Side-chain variants of a minibinder against a bacterial nucleotidyl transferase domain protein

The target was a bacterial polymerase nucleotidyl transferase domain-containing protein.

Target sequence: MNHAILSPHRLQTLLKDFLARHGEEYHLLALGYFGSYARGEATPDSDVDVVFKTDKPDLFVTAMMKQDIEAMLNRPVDVVRLRDKMNPGLKSRIEQEAIYV

Starting binder sequence: SGGELAELERMFKELMSVAEENRGVEFDPRDVEKMFRESGSFEEVFEGMRRFDKRVFPNVEDEAVDGSDPKVKEENRLIWKVVRRIREIIAAQ

Here is the predicted structure of the unmutated complex.
Amino acid sequence: MNHAILSPHRLQTLLKDFLARHGEEYHLLALGYFGSYARGEATPDSDVDVVFKTDKPDLFVTAMMKQDIEAMLNRPVDVVRLRDKMNPGLKSRIEQEAIYV
Amino acid sequence: SGGELAELERMFKELMSVAEENRGVEFDPRDVEKMFRESGSFEEVFEGMRRFDKRVFPNVEDEAVDGSDPKVKEENRLIWKVVRRIREIIAAQ
Repeated sequence: MNHAILSPHRLQTLLKDFLARHGEEYHLLALGYFGSYARGEATPDSDVDVVFKTDKPDLFVTAMMKQDIEAMLNRPVDVVRLRDKMNPGLKSRIEQEAIYV
Repeated sequence: SGGELAELERMFKELMSVAEENRGVEFDPRDVEKMFRESGSFEEVFEGMRRFDKRVFPNVEDEAVDGSDPKVKEENRLIWKVVRRIREIIAAQ
């Protein structure tokens, strides 16, 4: 019934499970979401904005993680690595909105 | 298959050419050819591409990854395309 609907509770649960099962594989120090899902404004057409922290950044590993999370959530996902040197507006938005699992 | 290997090599060379232009780092296409030639499986090709990328771009963590720059968007698109394709090939084995 609700496979096409992604609630914030379900999103939290799925990301928590992903971190537990795959966190070491993707070298994740933290995983969370922000954007419309975190603000309670998501629609069925909304992308999921995912933020992560890692001590071993790798563009290919990030691409693998993006693909795996997209498959898990059955919708487009944007992944953002939180770091000191990044777009200051984006960084501020993540710091204000992000819900870490 | 040899067709799939040639496809991946073309895609990776394209990625490396775009990355070279975006980051101002030169690479020798013969190094890519050697890496593909010396790999004994698609799993080794994937690890080779990953390691080659790290040698070319050692300071990845200092760069913006939000993708707003069109050049960075193109690089990301090519990375996603290459990773998706080789994972498909490995899964089909």

All structures here were predicted, and every outcome was computed from their interfaces rather than measured.

Round 1 introduced R50K+R84Q, in binder helices 3 and 4, and the pair underperformed the starting design in silico. Binder Arg50 had formed a salt bridge with target Asp58 and lain against Phe60 and Val61, whereas lysine kept only the Phe60 contact. The binder's Asp53 gained a hydrogen bond to the target backbone but also came close to the like-charged Asp58. Position 84 only grazed target Gln67 before and after, so the lost salt bridge seemed the likelier cause. The starting design remained the parent.

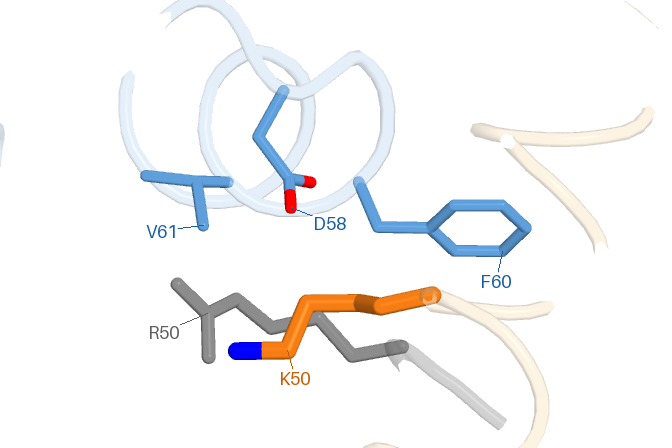
R50K beside target Asp58, Phe60 and Val61, with the old side chain in gray, the new one in orange and target residues in blue. Only one of the repeated predictions is pictured each time, with dashes for its possible hydrogen bonds; the text goes by what most predictions agree on, which may be fewer bonds.

In round 2, the helix 4 mutation I79W was predicted to be severely damaging. Binder Ile79 had rested against target Leu59. With tryptophan, the binder could not be placed reliably, so there were no new contacts to interpret. The large indole may not fit a space suited to isoleucine.

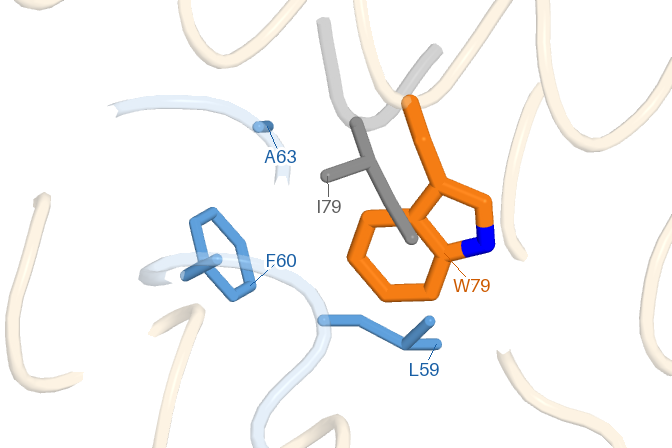
I79W shown with target Leu59, Phe60 and Ala63.

Round 3 combined A19F+W80E, and the modelled interface improved. On binder helix 4, Trp80 had leaned on target Ala63 and Lys66. Glutamate gave up Ala63 but added a salt bridge to Lys66 and kept the backbone hydrogen bond to Gln67, against which binder Arg84 now settled. Phe19, on helix 1, only brushed target Leu59. Pairing an acid with the lysine was a plausible source of the gain, though neither mutation was tested alone. Both were carried forward.

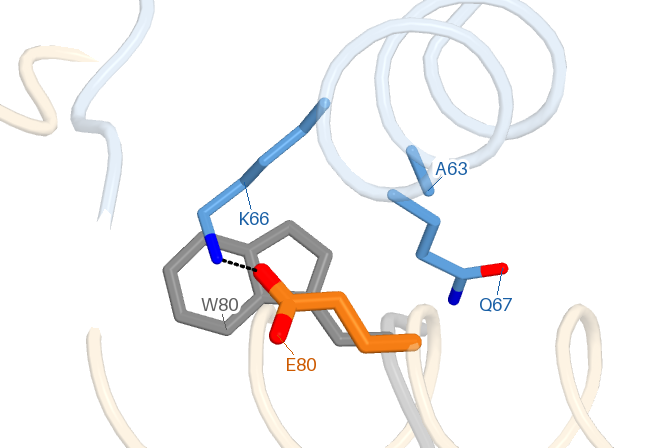
W80E alongside target Ala63, Lys66 and Gln67.

Round 4 tried L15F+R84T, which the calculation disfavored relative to the new parent. Leu15, on binder helix 1, had contacted target Phe60, while phenylalanine there made only a glancing contact with Leu59. Thr84 replaced the arginine's packing on target Gln67 with a hydrogen bond. Elsewhere, binder Phe19 closed onto Leu59 as binder Val60 left it, and Asp53 approached target Asp58. Poorer packing or charge repulsion could have been responsible, and neither mutation was kept.

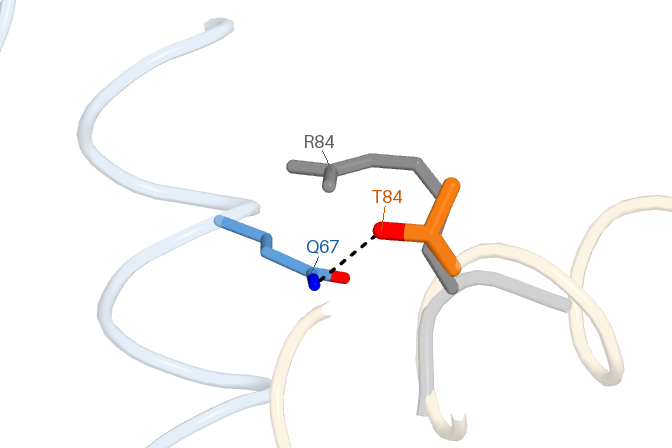
R84T next to target Gln67.

R84L, made alone in round 5, was predicted to be tolerated. Leucine lay against target Gln67 as arginine had, suggesting that a hydrocarbon chain was enough for this contact in this parent. The binder's loop residue Val60 lost touch with target Leu59 at no evident cost. The parent retained Arg84.

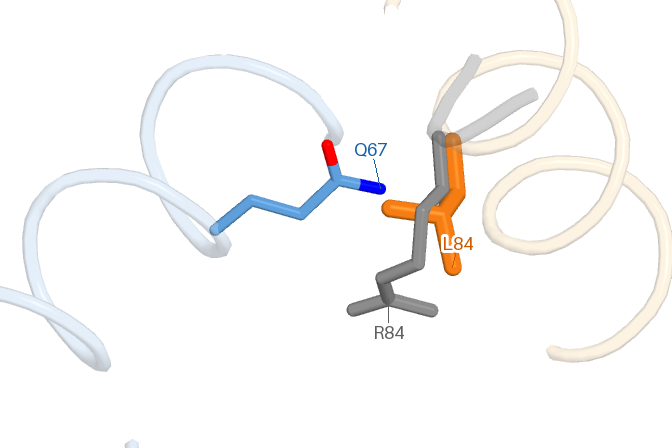
R84L next to target Gln67.

With E21S+I79V in round 6, the computed outcome was essentially unchanged. Position 21, on binder helix 1, had no consistent contact with the target as either residue. Val79 reached target Leu59 and Phe60, just as isoleucine did in this parent, so a slightly smaller branched side chain appeared to serve equally well. Neither mutation was adopted.

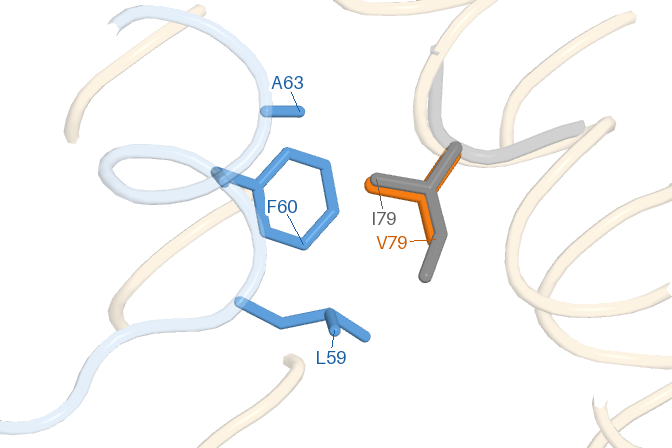
I79V shown with target Leu59, Phe60 and Ala63.

Round 7 made R50E+E61G, giving what was expected to be a weaker binder. The charge reversal replaced Arg50's salt bridge to target Asp58 with two neighboring acids and removed its contact with Phe60. In the binder's loop, Glu61 had only skimmed target Arg83, and glycine made a backbone hydrogen bond to Arg81. Taken with round 1, this pointed to the value of the bridge from Arg50, although both rounds included a second mutation.

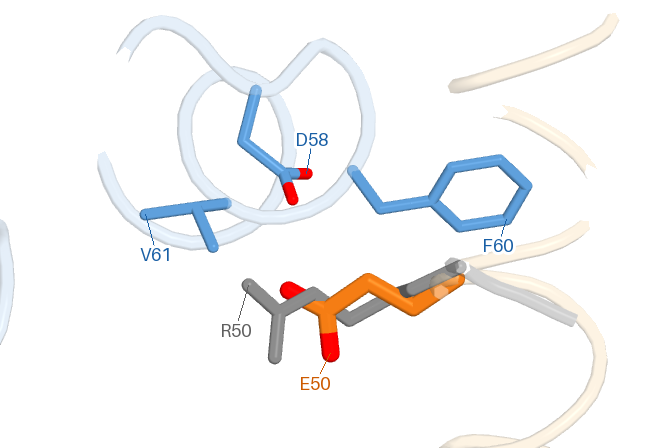
R50E beside target Asp58, Phe60 and Val61.

In round 8, K54N+A64H performed about as well as the parent in silico. Lys54, on binder helix 3, had also formed a salt bridge with target Asp58, and asparagine substituted a hydrogen bond. A neutral polar partner may have sufficed because Arg50 was still present. Binder loop position 64 made no lasting contact either way, and the parent stood.

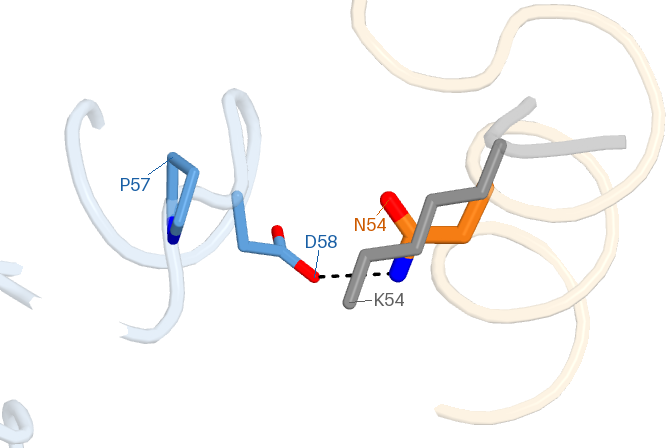
K54N near target Pro57 and Asp58.

Round 9 brought L15V+E80D, a combination predicted to be advantageous. Asp80 preserved the salt bridge to target Lys66 and the backbone hydrogen bond to Gln67, and it added a further hydrogen bond to Gln67. Val15 no longer reached target Phe60, and binder Val60 lost its contact with Leu59. The shorter acid may have fitted its polar partners well enough to outweigh the lost packing, but the two mutations were not separated. This variant became the parent.

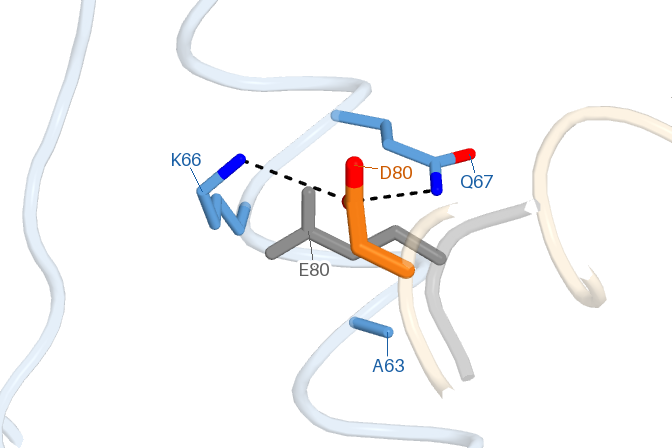
E80D alongside target Ala63, Lys66 and Gln67.

Round 10 tested I79M+R84L, and the modelled interface deteriorated sharply. Met79 still contacted target Leu59 and Phe60. In this parent, binder Arg84 packed against target Gln67 and bridged to Glu70, despite lying near the positive Lys66. Leucine lost the bridge and hardly met Gln67, and binder Asp80 lost its added hydrogen bond. R84L had been tolerated in round 5, so the arginine may have mattered more beside Asp80, or the flexible methionine may have carried a cost that its contacts did not reveal.

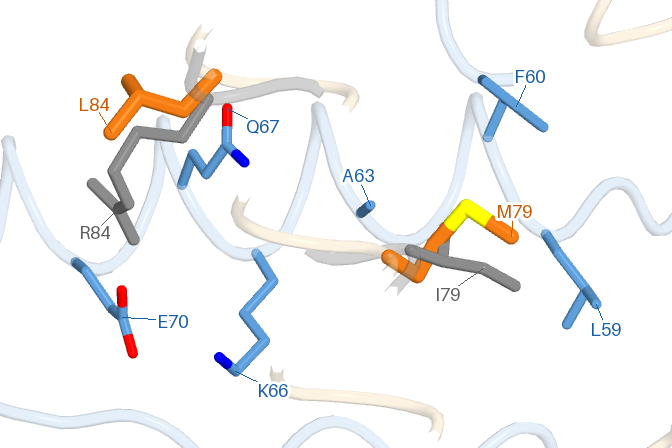
I79M+R84L with target Leu59, Phe60, Ala63, Lys66, Gln67 and Glu70.

The loop mutation D66S, in round 11, was neither favored nor disfavored by the calculation. Binder Asp66 had a marginal contact with target Asn87, and serine had an equally faint one with Leu90. The position seemed too peripheral for its charge to matter, and it stayed aspartate.

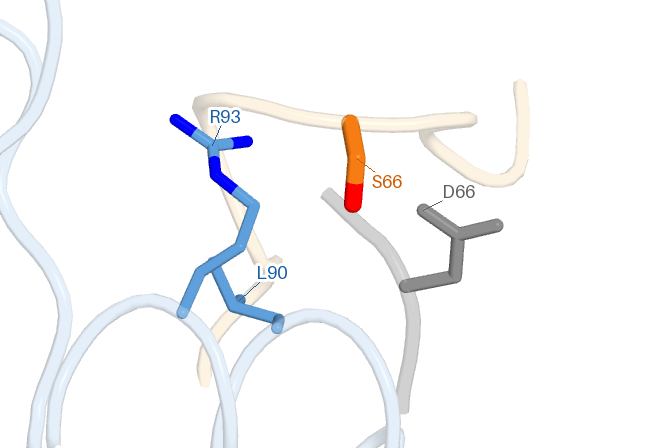
D66S near target Leu90 and Arg93, with the old binder overlaid on the new pose.

Round 12 paired M49I+D80A, which underperformed the parent in silico. Position 49, on binder helix 3, contacted target Phe60 as either residue. Ala80 retained the backbone hydrogen bond to target Gln67 but lost the other hydrogen bond and the Lys66 salt bridge. Around target Asp58, binder Lys54 lost its packing and Asp53 drew near. Removal of the carboxylate was the simplest explanation, though a contribution from Ile49 could not be excluded.

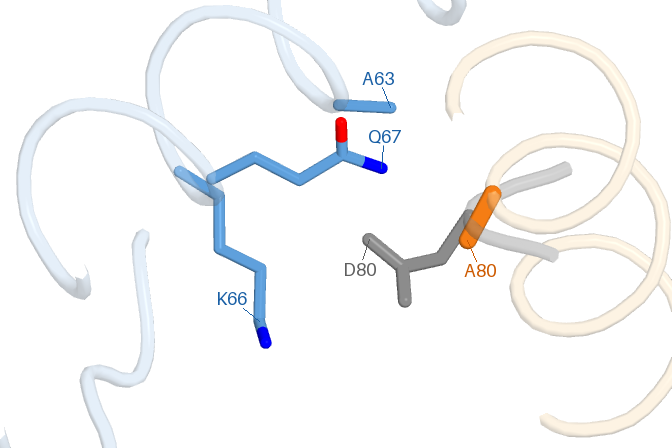
D80A alongside target Ala63, Lys66 and Gln67.

In round 13, R87K on helix 4 was predicted to be damaging. Binder Arg87 had lain along target Met64, bridged to Asp68, and hydrogen-bonded to both Gln67 and the Met64 backbone. Lysine preserved the packing and the salt bridge but neither hydrogen bond. Positive charge alone therefore seemed insufficient, probably because arginine's broad guanidinium group can reach several acceptors at once.

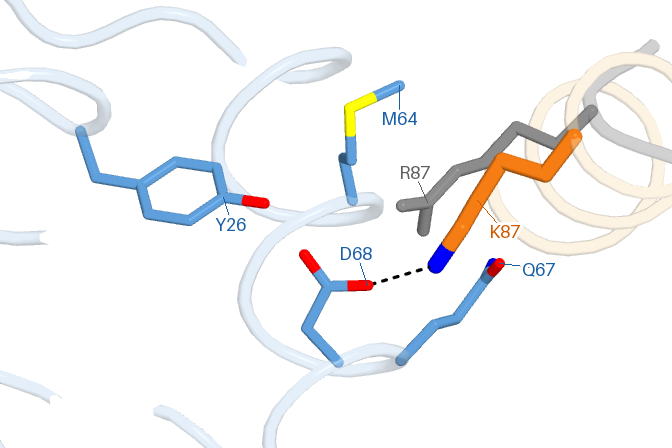
R87K among target Tyr26, Met64, Gln67 and Asp68.

Round 14 applied K54R+R87V, and the result was expected to be a much weaker binder. Val87 only grazed target Met64 and Gln67, with none of the arginine's polar bonds. Arg54 kept its positive charge but no longer engaged target Asp58, and binder Asp62 lost a salt bridge to Arg81. A new contact between binder Phe57 and target Phe60 evidently did not compensate. Round 13 made position 87 a likely contributor, but the losses elsewhere may have added to the damage.

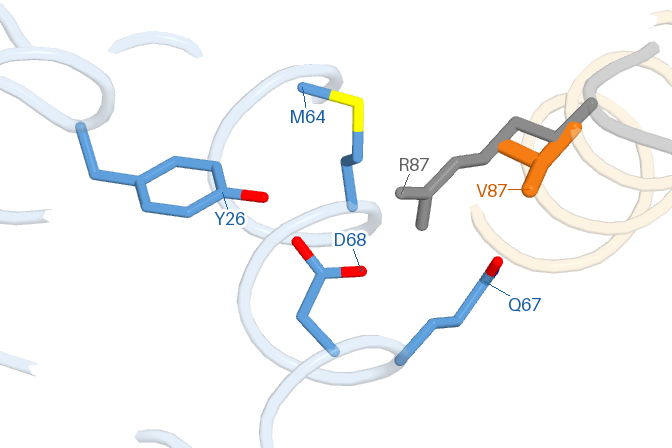
R87V among target Tyr26, Met64, Gln67 and Asp68.

D80Q+V83H, both on helix 4, came in round 15 and were strongly disfavored by the calculation. No dependable binding arrangement emerged. In the parent, Val83 nestled among target Phe60, Ala63 and Met64, a nonpolar patch where a larger, more polar histidine would probably fit poorly. Glutamine also removed the charge that paired with target Lys66. Either mutation or both could have been responsible.

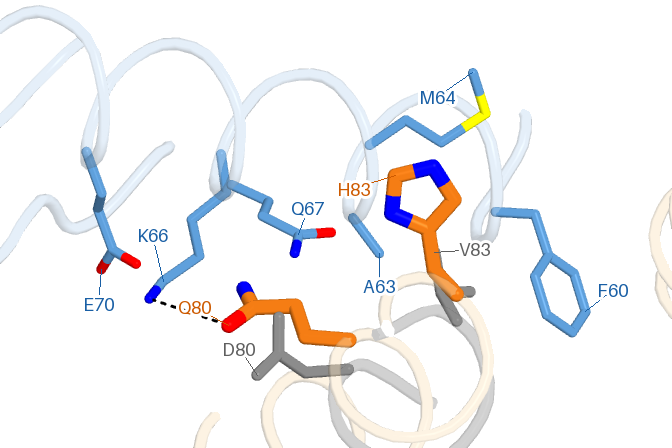
D80Q+V83H with target Phe60, Ala63, Met64, Lys66, Gln67 and Glu70.

Round 16 placed D53F on helix 3, and it outperformed the parent in silico. Binder Asp53 had lain against target Phe60, while phenylalanine covered both Phe60 and Leu59. An aromatic ring probably suited this hydrophobic surface better than an acid, which in several variants had also strayed near target Asp58. Binder Glu61 gained contact with Asp58 and a hydrogen bond to the Leu59 backbone, although Met49 lost its contact with Phe60 and Asp62 its bridge to Arg81. The mutation was kept.

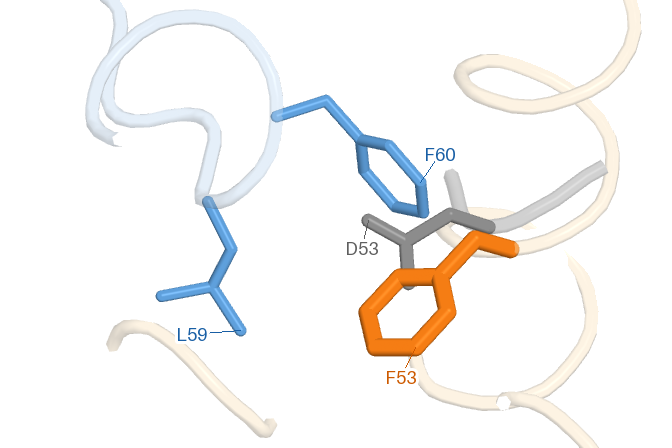
D53F beside target Leu59 and Phe60.

The best design overall was the round 16 variant, carrying L15V+A19F+D53F+W80D relative to the start. Its interface was modelled with confidence, and it was predicted to be a far better binder than the starting design.

Final binder sequence: SGGELAELERMFKEVMSVFEENRGVEFDPRDVEKMFRESGSFEEVFEGMRRFFKRVFPNVEDEAVDGSDPKVKEENRLIDKVVRRIREIIAAQ

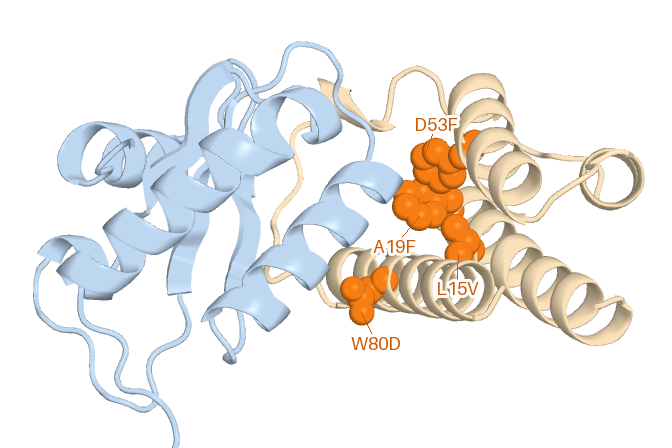
The whole final complex, with the target in pale blue, the binder in pale orange and side chains that differ from the start as orange spheres.

For this target, the predictions favored a nonpolar cover over Leu59, Phe60, Ala63 and Met64. The binder supplied it with phenylalanines at 12, 19, 46 and 53, together with Val60, Ile79 and Val83. Phenylalanine in place of aspartate at 53 was the one gain traced to a single mutation. Position 79 accepted compact branched residues, isoleucine or valine, but not tryptophan. Variants containing Met79 or His83 also fared badly, each alongside another mutation.

Around that patch, the predictions favored complementary charges: binder Arg50 facing target Asp58, an acid at 80 facing Lys66 and Gln67, and Arg87 engaging Met64, Gln67 and Asp68. With aspartate at 80, Arg84 was also the safer choice, while binder positions 21, 64 and 66 tolerated the mutations tried. The computed results argued against bulk at 79, an acid facing target Asp58, loss of the acid at 80, and replacement of the arginine at 50 or 87, even by lysine.